# Shaping a nanobody against a flavin reductase-like protein

The target is a flavin reductase-like domain-containing protein from Bacillales, and the binder is a nanobody (VHH).

Target sequence: MDTKLLRQTFGKFPTGVTVVTWFDGVGINGITVNSFTSVSLEPALALVSIDKKANALSQMKNNAFTINILSDQQESIAWQFAGRKQEGLEITWIKDGIAPKIEDVCAFIECKPWKEVDAGDHVLFIGEILNFGRTNSEALTFFEGKMGSTKQFIQQ

Starting nanobody: EVQLVESGGGLVQPGGSLRLSCAASGFTFSDYNMGWFRQAPGQEREFVALISWSDGSTDYEDSAKGRFTISRDNAKNTVYLQMNSLKPEDTGVYFCAAEYVSVSGIAAGYYWGQGTQVTVSS

Here is the predicted structure of the unmutated complex.
Amino acid sequence: MDTKLLRQTFGKFPTGVTVVTWFDGVGINGITVNSFTSVSLEPALALVSIDKKANALSQMKNNAFTINILSDQQESIAWQFAGRKQEGLEITWIKDGIAPKIEDVCAFIECKPWKEVDAGDHVLFIGEILNFGRTNSEALTFFEGKMGSTKQFIQQ
Amino acid sequence: EVQLVESGGGLVQPGGSLRLSCAASGFTFSDYNMGWFRQAPGQEREFVALISWSDGSTDYEDSAKGRFTISRDNAKNTVYLQMNSLKPEDTGVYFCAAEYVSVSGIAAGYYWGQGTQVTVSS
């Protein structure tokens, strides 16, 4: 299997960018993924797919989490939780629920654990949606390995 | 076994230059974003530069822009960091990094080298 070609092929599907965040018992942790999927409205479910090599895997087990859909002004937050520490980055946290939220995101989806599915080298974390919200911000996008903005959608 | 072996560190005067190299083995080098991080004593490891596996695009931390150039040679499984106009603030251990990328395309972690010391002092 040519893994490089497969990843390039996956990269032809444009996505948003999310940071999944949770309380780990001593503070707040998170991981950047673009593997978000809306799953169901009844019950209300969403999922993210998390690499088994990520430290996040053990911390997310049976834990509540927020899916923070980032705005186009939050690229540095995306890199911070993708393993590239951003010098001087300040994040304002909203802690009014069962999982932490990032202020000023494009949208958030706050979940309690529902089901975890072993899927090869990833685990699918399916959450039941307890709270959600959105702003009017443009979204951060990911296409062919590069971040962008929904501001570049068709304009007349 | 993943191995990243850095070389090219040393002592240099302010304003000087160094070229770091990192020889990689134990993985398909062309499939990984490759990068450099540095760690000053008592500090956390900090991002310096990254070069994409897919198109060779580069990214730099602010203080490195215009002074440092990352490059890669996929035929030799080697990543380089050309460091010019060095400042005392650049002093630290420089680590080569292979960014493993999840199937979804955003990085989930790093393999690390053992590091090479860079010291910039008069």

Residues are numbered sequentially along each chain, not by an antibody scheme. All structures and binding outcomes here are computed predictions, and none is an experimental measurement.

## The site

The site combines a largely nonpolar patch, including target Val17, Thr32 and Phe142, with polar surroundings. A target helix presents Lys4, Arg7, Gln8 and Phe10, a strand and the following loop carry Asp51 and Lys53, and another loop runs from Gly83 to Glu87.

In the starting design, the nanobody's CDR3 loop covers the nonpolar patch, CDR1 and CDR2 meet the helix, and CDR2 and the framework lie against target Arg84. This design is the current lead at the outset, and each trial makes its swaps on whichever design then holds that place.

## Trial 1: W53E + G105Y

Binder Trp53 in CDR2 rests against target Lys4, Arg7 and Gln8, while Gly105 in CDR3 only grazes target Asn34 and Phe142. With glutamate and tyrosine in their places, the nanobody is less likely to bind, by the model, and both swaps are dropped. No reliable placement emerges. Lost aromatic packing or crowding at the former glycine could each be responsible.

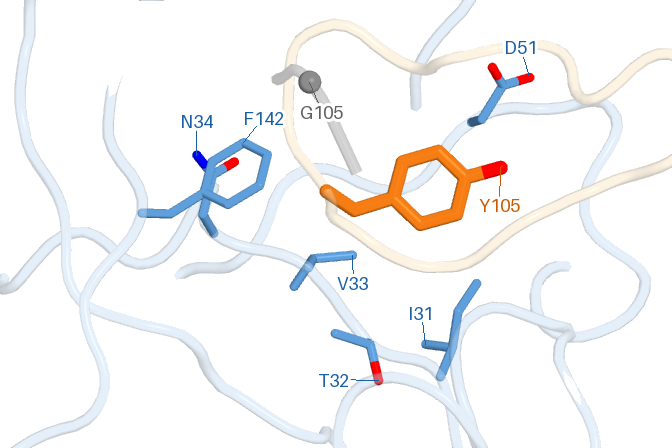
G105Y, laid onto the earlier pose near target Asn34, Asp51 and Phe142, with the old side chain gray, the new one orange and target residues blue. Only one of the repeated predictions is pictured each time, with dashes for its possible hydrogen bonds; the text follows the consensus of the predictions, so the two can differ.

## Trial 2: Y110H

Histidine replaces binder Tyr110, a CDR3 residue lying against target Gly83. The model finds this variant more likely to bind, and it becomes the current lead. His110 keeps the Gly83 contact. Framework Phe37 now meets target Arg84 and framework Glu46 meets Lys85 and Glu87, although binder Ile106 loses target Val17. The smaller ring may let the framework settle closer to the Arg84 loop.

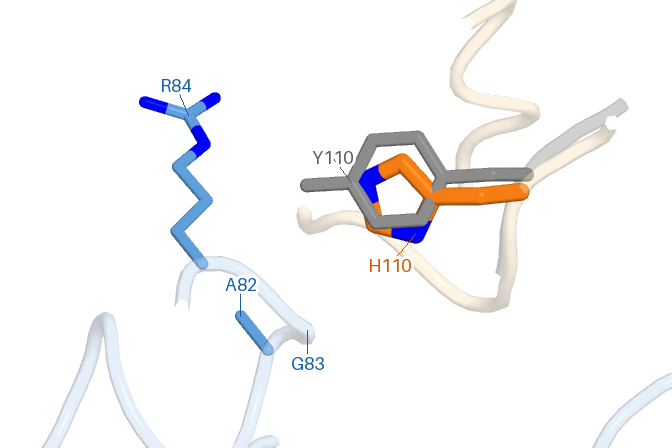
Y110H beside target Ala82, Gly83 and Arg84.

## Trial 3: L50Q + S102W

Binder Leu50 in CDR2 leans on target Arg84, and Ser102 in CDR3 brushes target Arg7, Asp51 and His122. Swapping them for glutamine and tryptophan makes predicted binding far less likely, so the current lead stands. The model cannot place the variant with confidence. Tryptophan may be too large for its space, or glutamine too polar, but the pair does not separate these effects.

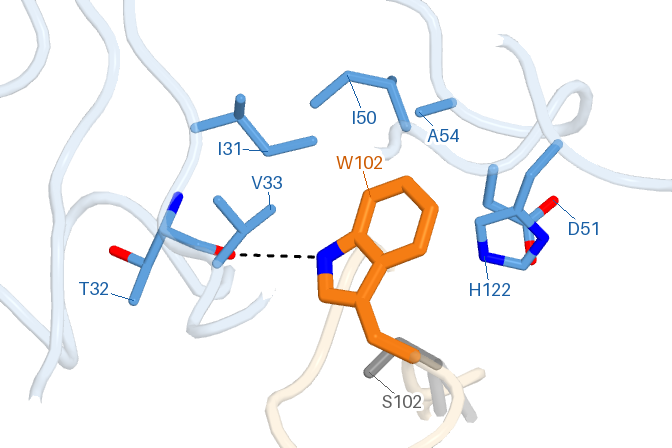
S102W among target residues including Val33, Asp51 and His122.

## Trial 4: L50I + I106F

Binder Leu50, against target Arg84, becomes isoleucine, and CDR3 Ile106, against target Thr32, Val33, Asn34 and Phe142, becomes phenylalanine. By the model, the result is far more likely to bind, and both swaps join Y110H in the current lead.

Phe106 keeps the old contacts and reaches target Val17, Trp79 and Met147. Ile50 stays against Arg84, while binder Asp59 loses its salt bridge to that arginine and binder Ala107 eases away from target Ala82. Better filling of a hydrophobic pocket by the aromatic ring is a plausible reason, although neither swap is tested alone.

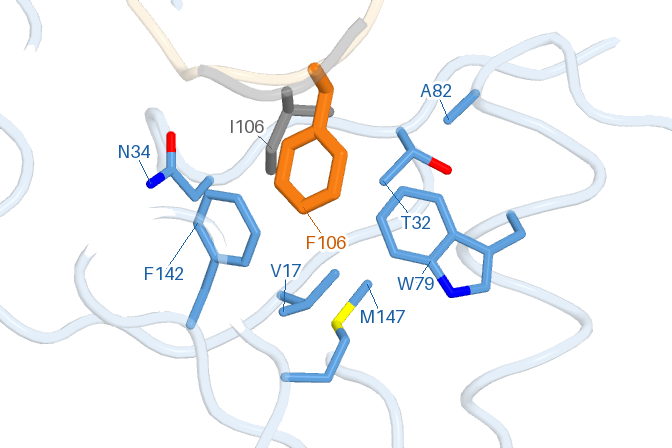
I106F with target residues including Val17, Trp79, Phe142 and Met147.

## Trial 5: V103L

Binder Val103 in CDR3 touches target Phe10 and His122. Lengthening it to leucine leaves the nanobody less likely to bind in the model, and valine stays. Leu103 touches the same residues, so the contacts do not explain the decline.

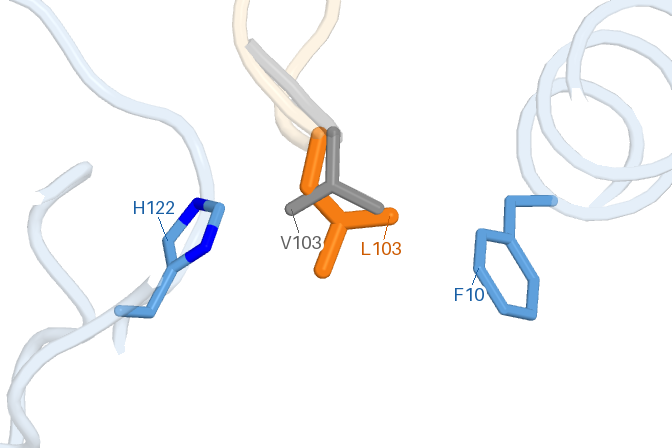
V103L next to target Phe10 and His122.

## Trial 6: Y100G

This swap removes the side chain of binder Tyr100, which lies along target Lys53. Binding is predicted to be far less likely, and tyrosine is retained. The variant has no dependable bound arrangement. Glycine gives up the ring's packing surface and adds backbone freedom, either of which could unsettle CDR3.

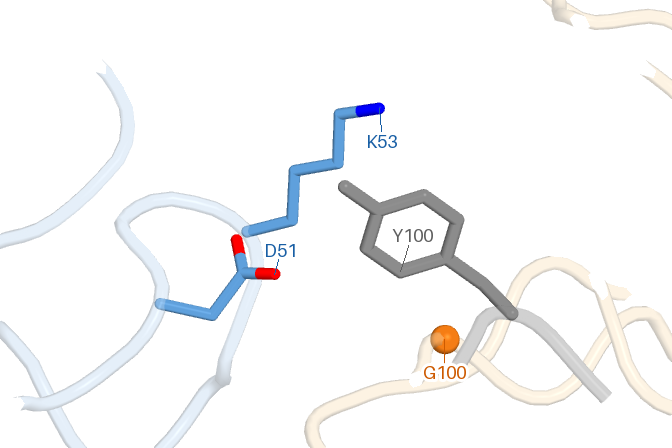
Y100G near target Asp51 and Lys53.

## Trial 7: W53Y

Tyrosine replaces binder Trp53, which in the current lead contacts target Lys4 and Gln8. The model rates the two designs about equally likely to bind, and tryptophan remains. Tyr53 keeps Lys4 and hydrogen-bonds to target Arg7. A backbone bond to Arg7 passes from binder Val101 to Ser102, and binder Ser104 loses one to target Asn34. Either aromatic ring seems to serve against this helix.

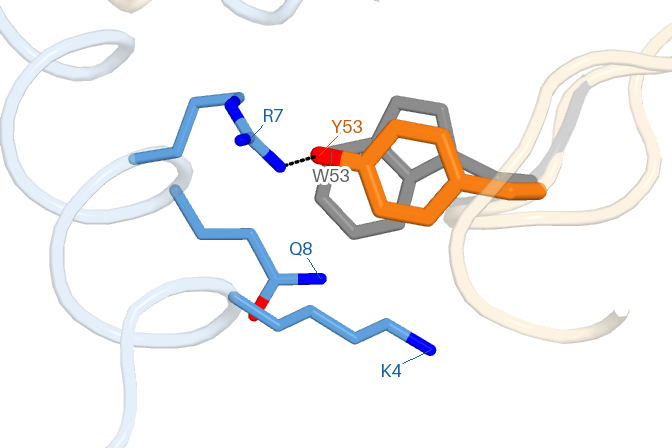
W53Y beside target Lys4, Arg7 and Gln8.

## Trial 8: W53R

The same binder tryptophan, against target Lys4 and Gln8, now becomes arginine. This variant is far less likely to bind, by the model, and is set aside. Arg53 sits close to target Arg7, the nanobody shifts, and binder Val101 loses its backbone bond to Arg7. Repulsion from an already positive helix face is the likely cause.

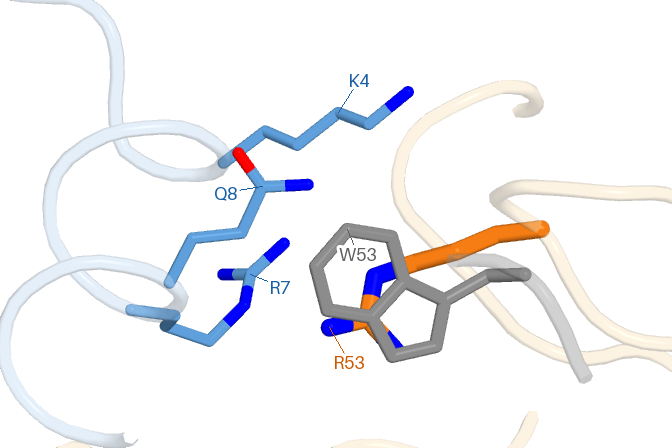
W53R beside target Lys4, Arg7 and Gln8.

## Trial 9: A107V

Binder Ala107 in CDR3 makes only glancing contact with target Ala82. With valine there, the model considers binding less likely, so alanine is kept. Val107 presses against Ala82, and binder Ser104 gains a hydrogen bond to target Asn34. These gains do not account for the outcome, though a branched side chain may strain the loop.

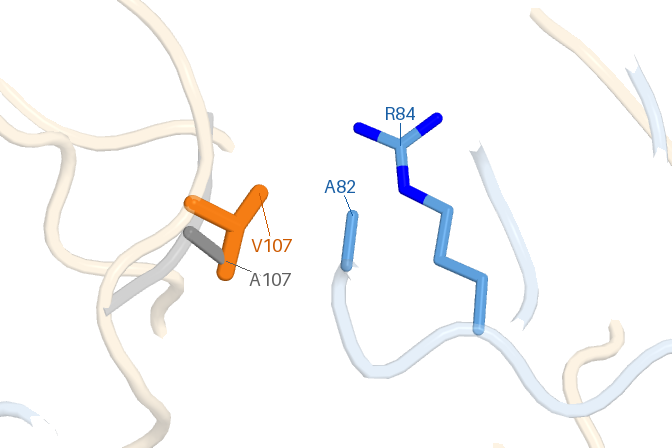
A107V near target Ala82 and Arg84.

## Trial 10: F106D

Aspartate replaces binder Phe106, which nestles among target Val17, Thr32, Val33, Asn34, Trp79, Phe142 and Met147. The predicted chance of binding falls steeply, and the current lead holds. The nanobody adopts a different pose, with Asp106 hydrogen-bonded to target His122 and close to the like charge of target Asp51. A nonpolar pocket probably cannot repay the cost of stripping water from a carboxylate.

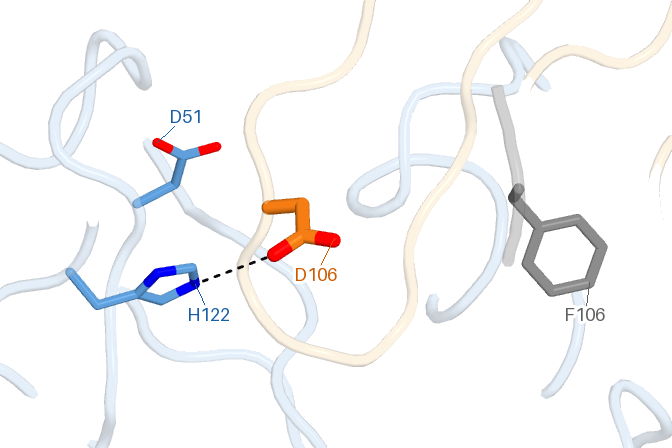
F106D near target Asp51 and His122, with the old binder laid onto the new pose.

## Trial 11: A108P

Binder Ala108 in CDR3, which touches target Asp51, becomes proline. The nanobody is more likely to bind, by the model, and A108P enters the current lead. Pro108 contacts target Lys53 and Ala54 as well as Asp51.

Nearby, binder Ser104 meets target Val33, bonds to the backbone of Ser49, and trades its earlier Asn34 bond for one between the two backbones. Binder Tyr100 and Phe106 lose their packing with Lys53 and Asn34, respectively. Proline restricts backbone rotation, so it may hold CDR3 in a shape that suits the site.

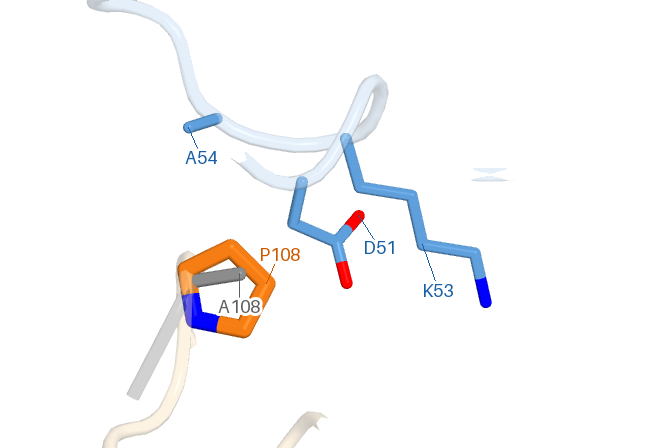
A108P with target Asp51, Lys53 and Ala54.

## Trial 12: S104Q

Binder Ser104 touches target Val33 and hydrogen-bonds to His122 and the backbones of Asn34 and Ser49. Glutamine here leaves the modelled likelihood of binding about the same, and serine stays. Gln104 keeps the Ser49 and His122 bonds and engages target Ser35 instead of Val33 and Asn34. Elsewhere CDR3 gains contacts with target Asn34, Asp51 and Lys53 but loses a backbone bond to Arg7. The exchanges appear to balance.

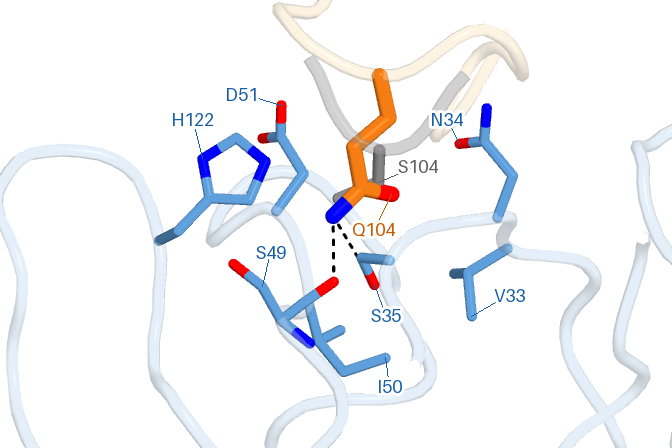
S104Q among target residues including Asn34, Ser35, Ser49 and His122.

## Trial 13: S54T

Threonine replaces binder Ser54, a CDR2 residue that skims target Gln8. The model sees binding as about equally likely, and the swap is not carried forward. Thr54 remains just as peripheral, although binder Ser102 gains hydrogen bonds to target Asp51 and His122. The added methyl group probably has little to act on at this edge.

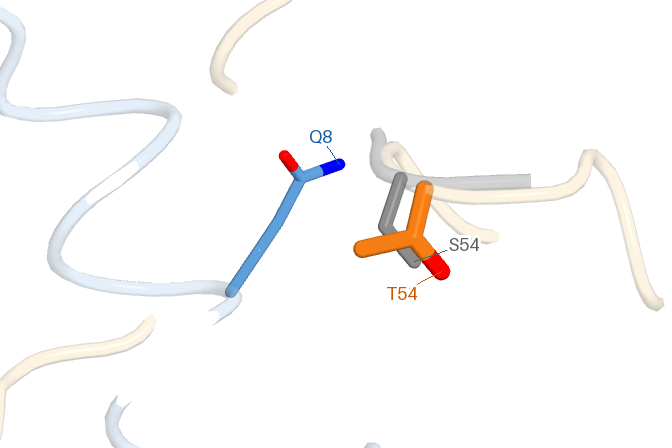
S54T near target Gln8.

## Trial 14: D31W

Binder Asp31 in CDR1 makes a backbone hydrogen bond to target Arg7. With tryptophan in its place, the design is far less likely to bind, by the model, and is discarded. No trustworthy pose results. A backbone bond could in principle survive the swap, so added bulk or lost negative charge near the basic helix may matter more.

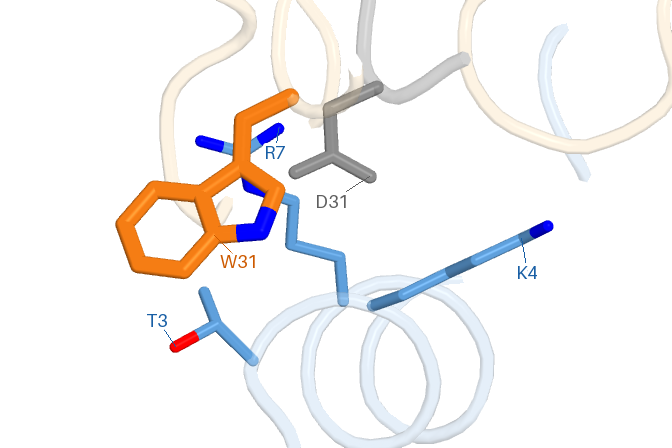
D31W near target Thr3, Lys4 and Arg7.

## Trial 15: V101L + P108Q

In CDR3, binder Val101 has a backbone bond to target Arg7, and Pro108 rests on target Asp51, Lys53 and Ala54. Changing them to leucine and glutamine makes binding far less likely in the model, and neither is kept.

Leu101 retains the bond and adds packing against Arg7, while Gln108 keeps only Asp51. Among other rearrangements, binder Tyr100 regains target Lys53, but binder Asp31, Ser102 and Ser104 lose contacts with Arg7, Asp51 and Val33, respectively. Losing proline's restraint could explain this, though leucine may contribute.

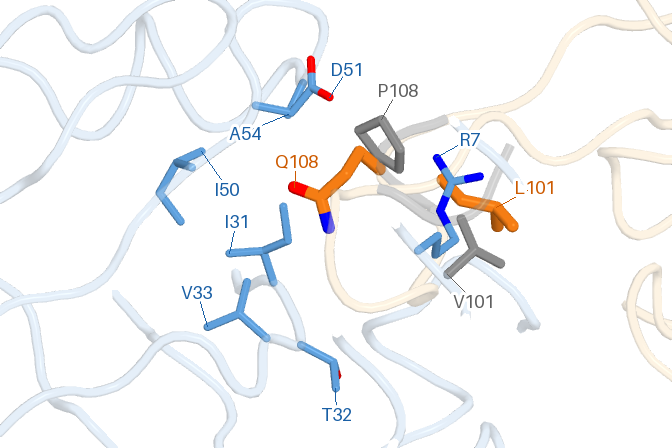
V101L + P108Q with target residues including Arg7, Asp51 and Ala54.

## Trial 16: P108E

Binder Pro108, against target Asp51, Lys53 and Ala54, is now changed alone, to glutamate. The model judges the variant less likely to bind, and proline remains. Glu108 touches target Ile31 and Asp51 and bonds to the Asp51 backbone, but brings negative charges together. Binder Val101, Ser102 and Ser104 lose contacts, while Tyr100 and Phe106 regain some. Repulsion and a looser loop probably outweigh the gains.

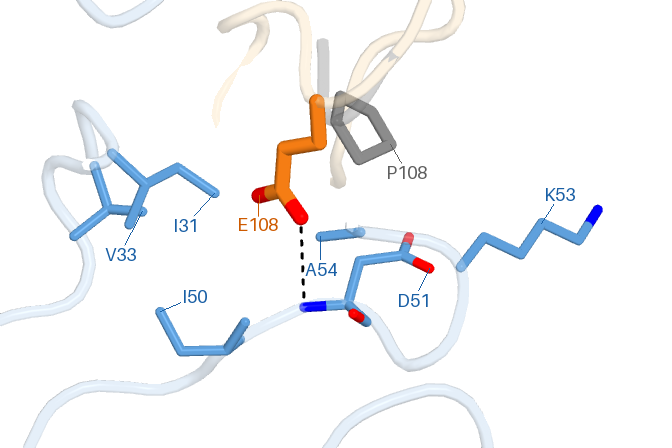
P108E with target residues including Ile31, Asp51, Lys53 and Ala54.

## Trial 17: D31K

Lysine reverses the charge of binder Asp31, whose backbone bonds to target Arg7. Predicted binding becomes far less likely, leaving the current lead unchanged. The model finds no convincing placement. Lysine may be repelled by target Lys4 and Arg7, and together with D31W this suggests a preference for a small, acidic residue.

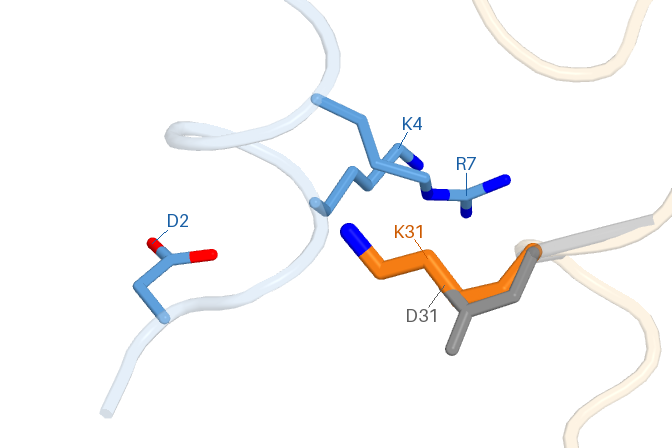
D31K, laid onto the earlier pose near target Asp2, Lys4 and Arg7.

## Trial 18: P108W

Tryptophan takes the place of binder Pro108 against target Asp51, Lys53 and Ala54. By the model, this nanobody is far less likely to bind, and proline is kept. Trp108 touches the same residues and adds a hydrogen bond to Asp51. However, binder Ser104 loses target Val33 and Ser49 and reverts to its earlier kind of bond with Asn34. The large ring seems to undo the loop arrangement that accompanies proline.

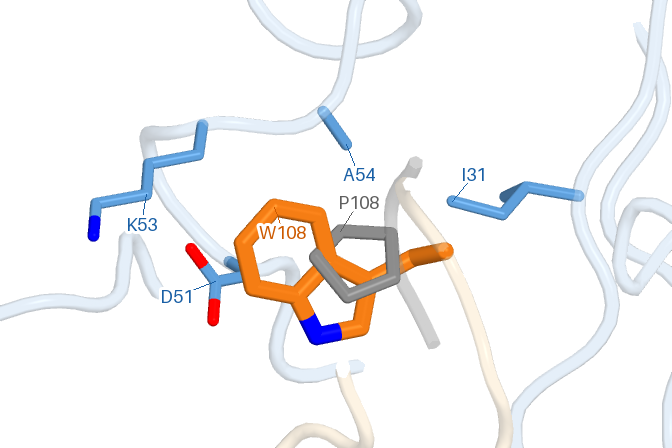
P108W with target Ile31, Asp51, Lys53 and Ala54.

## The resulting design: L50I + I106F + A108P + Y110H

The best design overall is the one from Trial 11. The model places it confidently and finds it far more likely to bind than the starting nanobody.

Final sequence: EVQLVESGGGLVQPGGSLRLSCAASGFTFSDYNMGWFRQAPGQEREFVAIISWSDGSTDYEDSAKGRFTISRDNAKNTVYLQMNSLKPEDTGVYFCAAEYVSVSGFAPGHYWGQGTQVTVSS

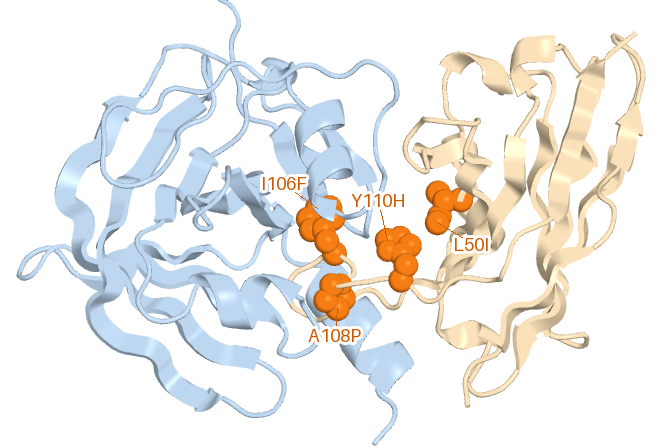
The whole final complex, with the target pale blue, the binder pale orange and the side chains that differ from the start as orange spheres.

## What this target wants from a binder

The predictions favor an interface carried by CDR3. Binder position 106 suits a large hydrophobic ring that reaches target Val17, Trp79, Phe142 and Met147. Around it they favor compact residues: valine at 103, alanine at 107 and proline at 108. Binder position 104 accepts serine or glutamine as a hydrogen-bonding partner, and position 100, which ends up against target Arg7, strongly prefers tyrosine to glycine.

Against the target's basic helix, the predictions favor aspartate at binder position 31 and tryptophan or tyrosine at 53. At target Gly83 they prefer histidine to tyrosine in binder position 110. Neighbouring target Arg84 is met by hydrophobic binder residues Phe37, Phe47 and Ile50 and by a salt bridge from Glu99.

The predictions argue against positive charge facing target Arg7, and against acidic residues at binder positions 106 and 108. Extra bulk at 103, 107 or 108 is also disfavored, as it may be at 102 and 105, which are changed only in paired swaps. Added contacts alone do not make predicted binding more likely, and they appear to help only when CDR3 keeps a shape that fits the site.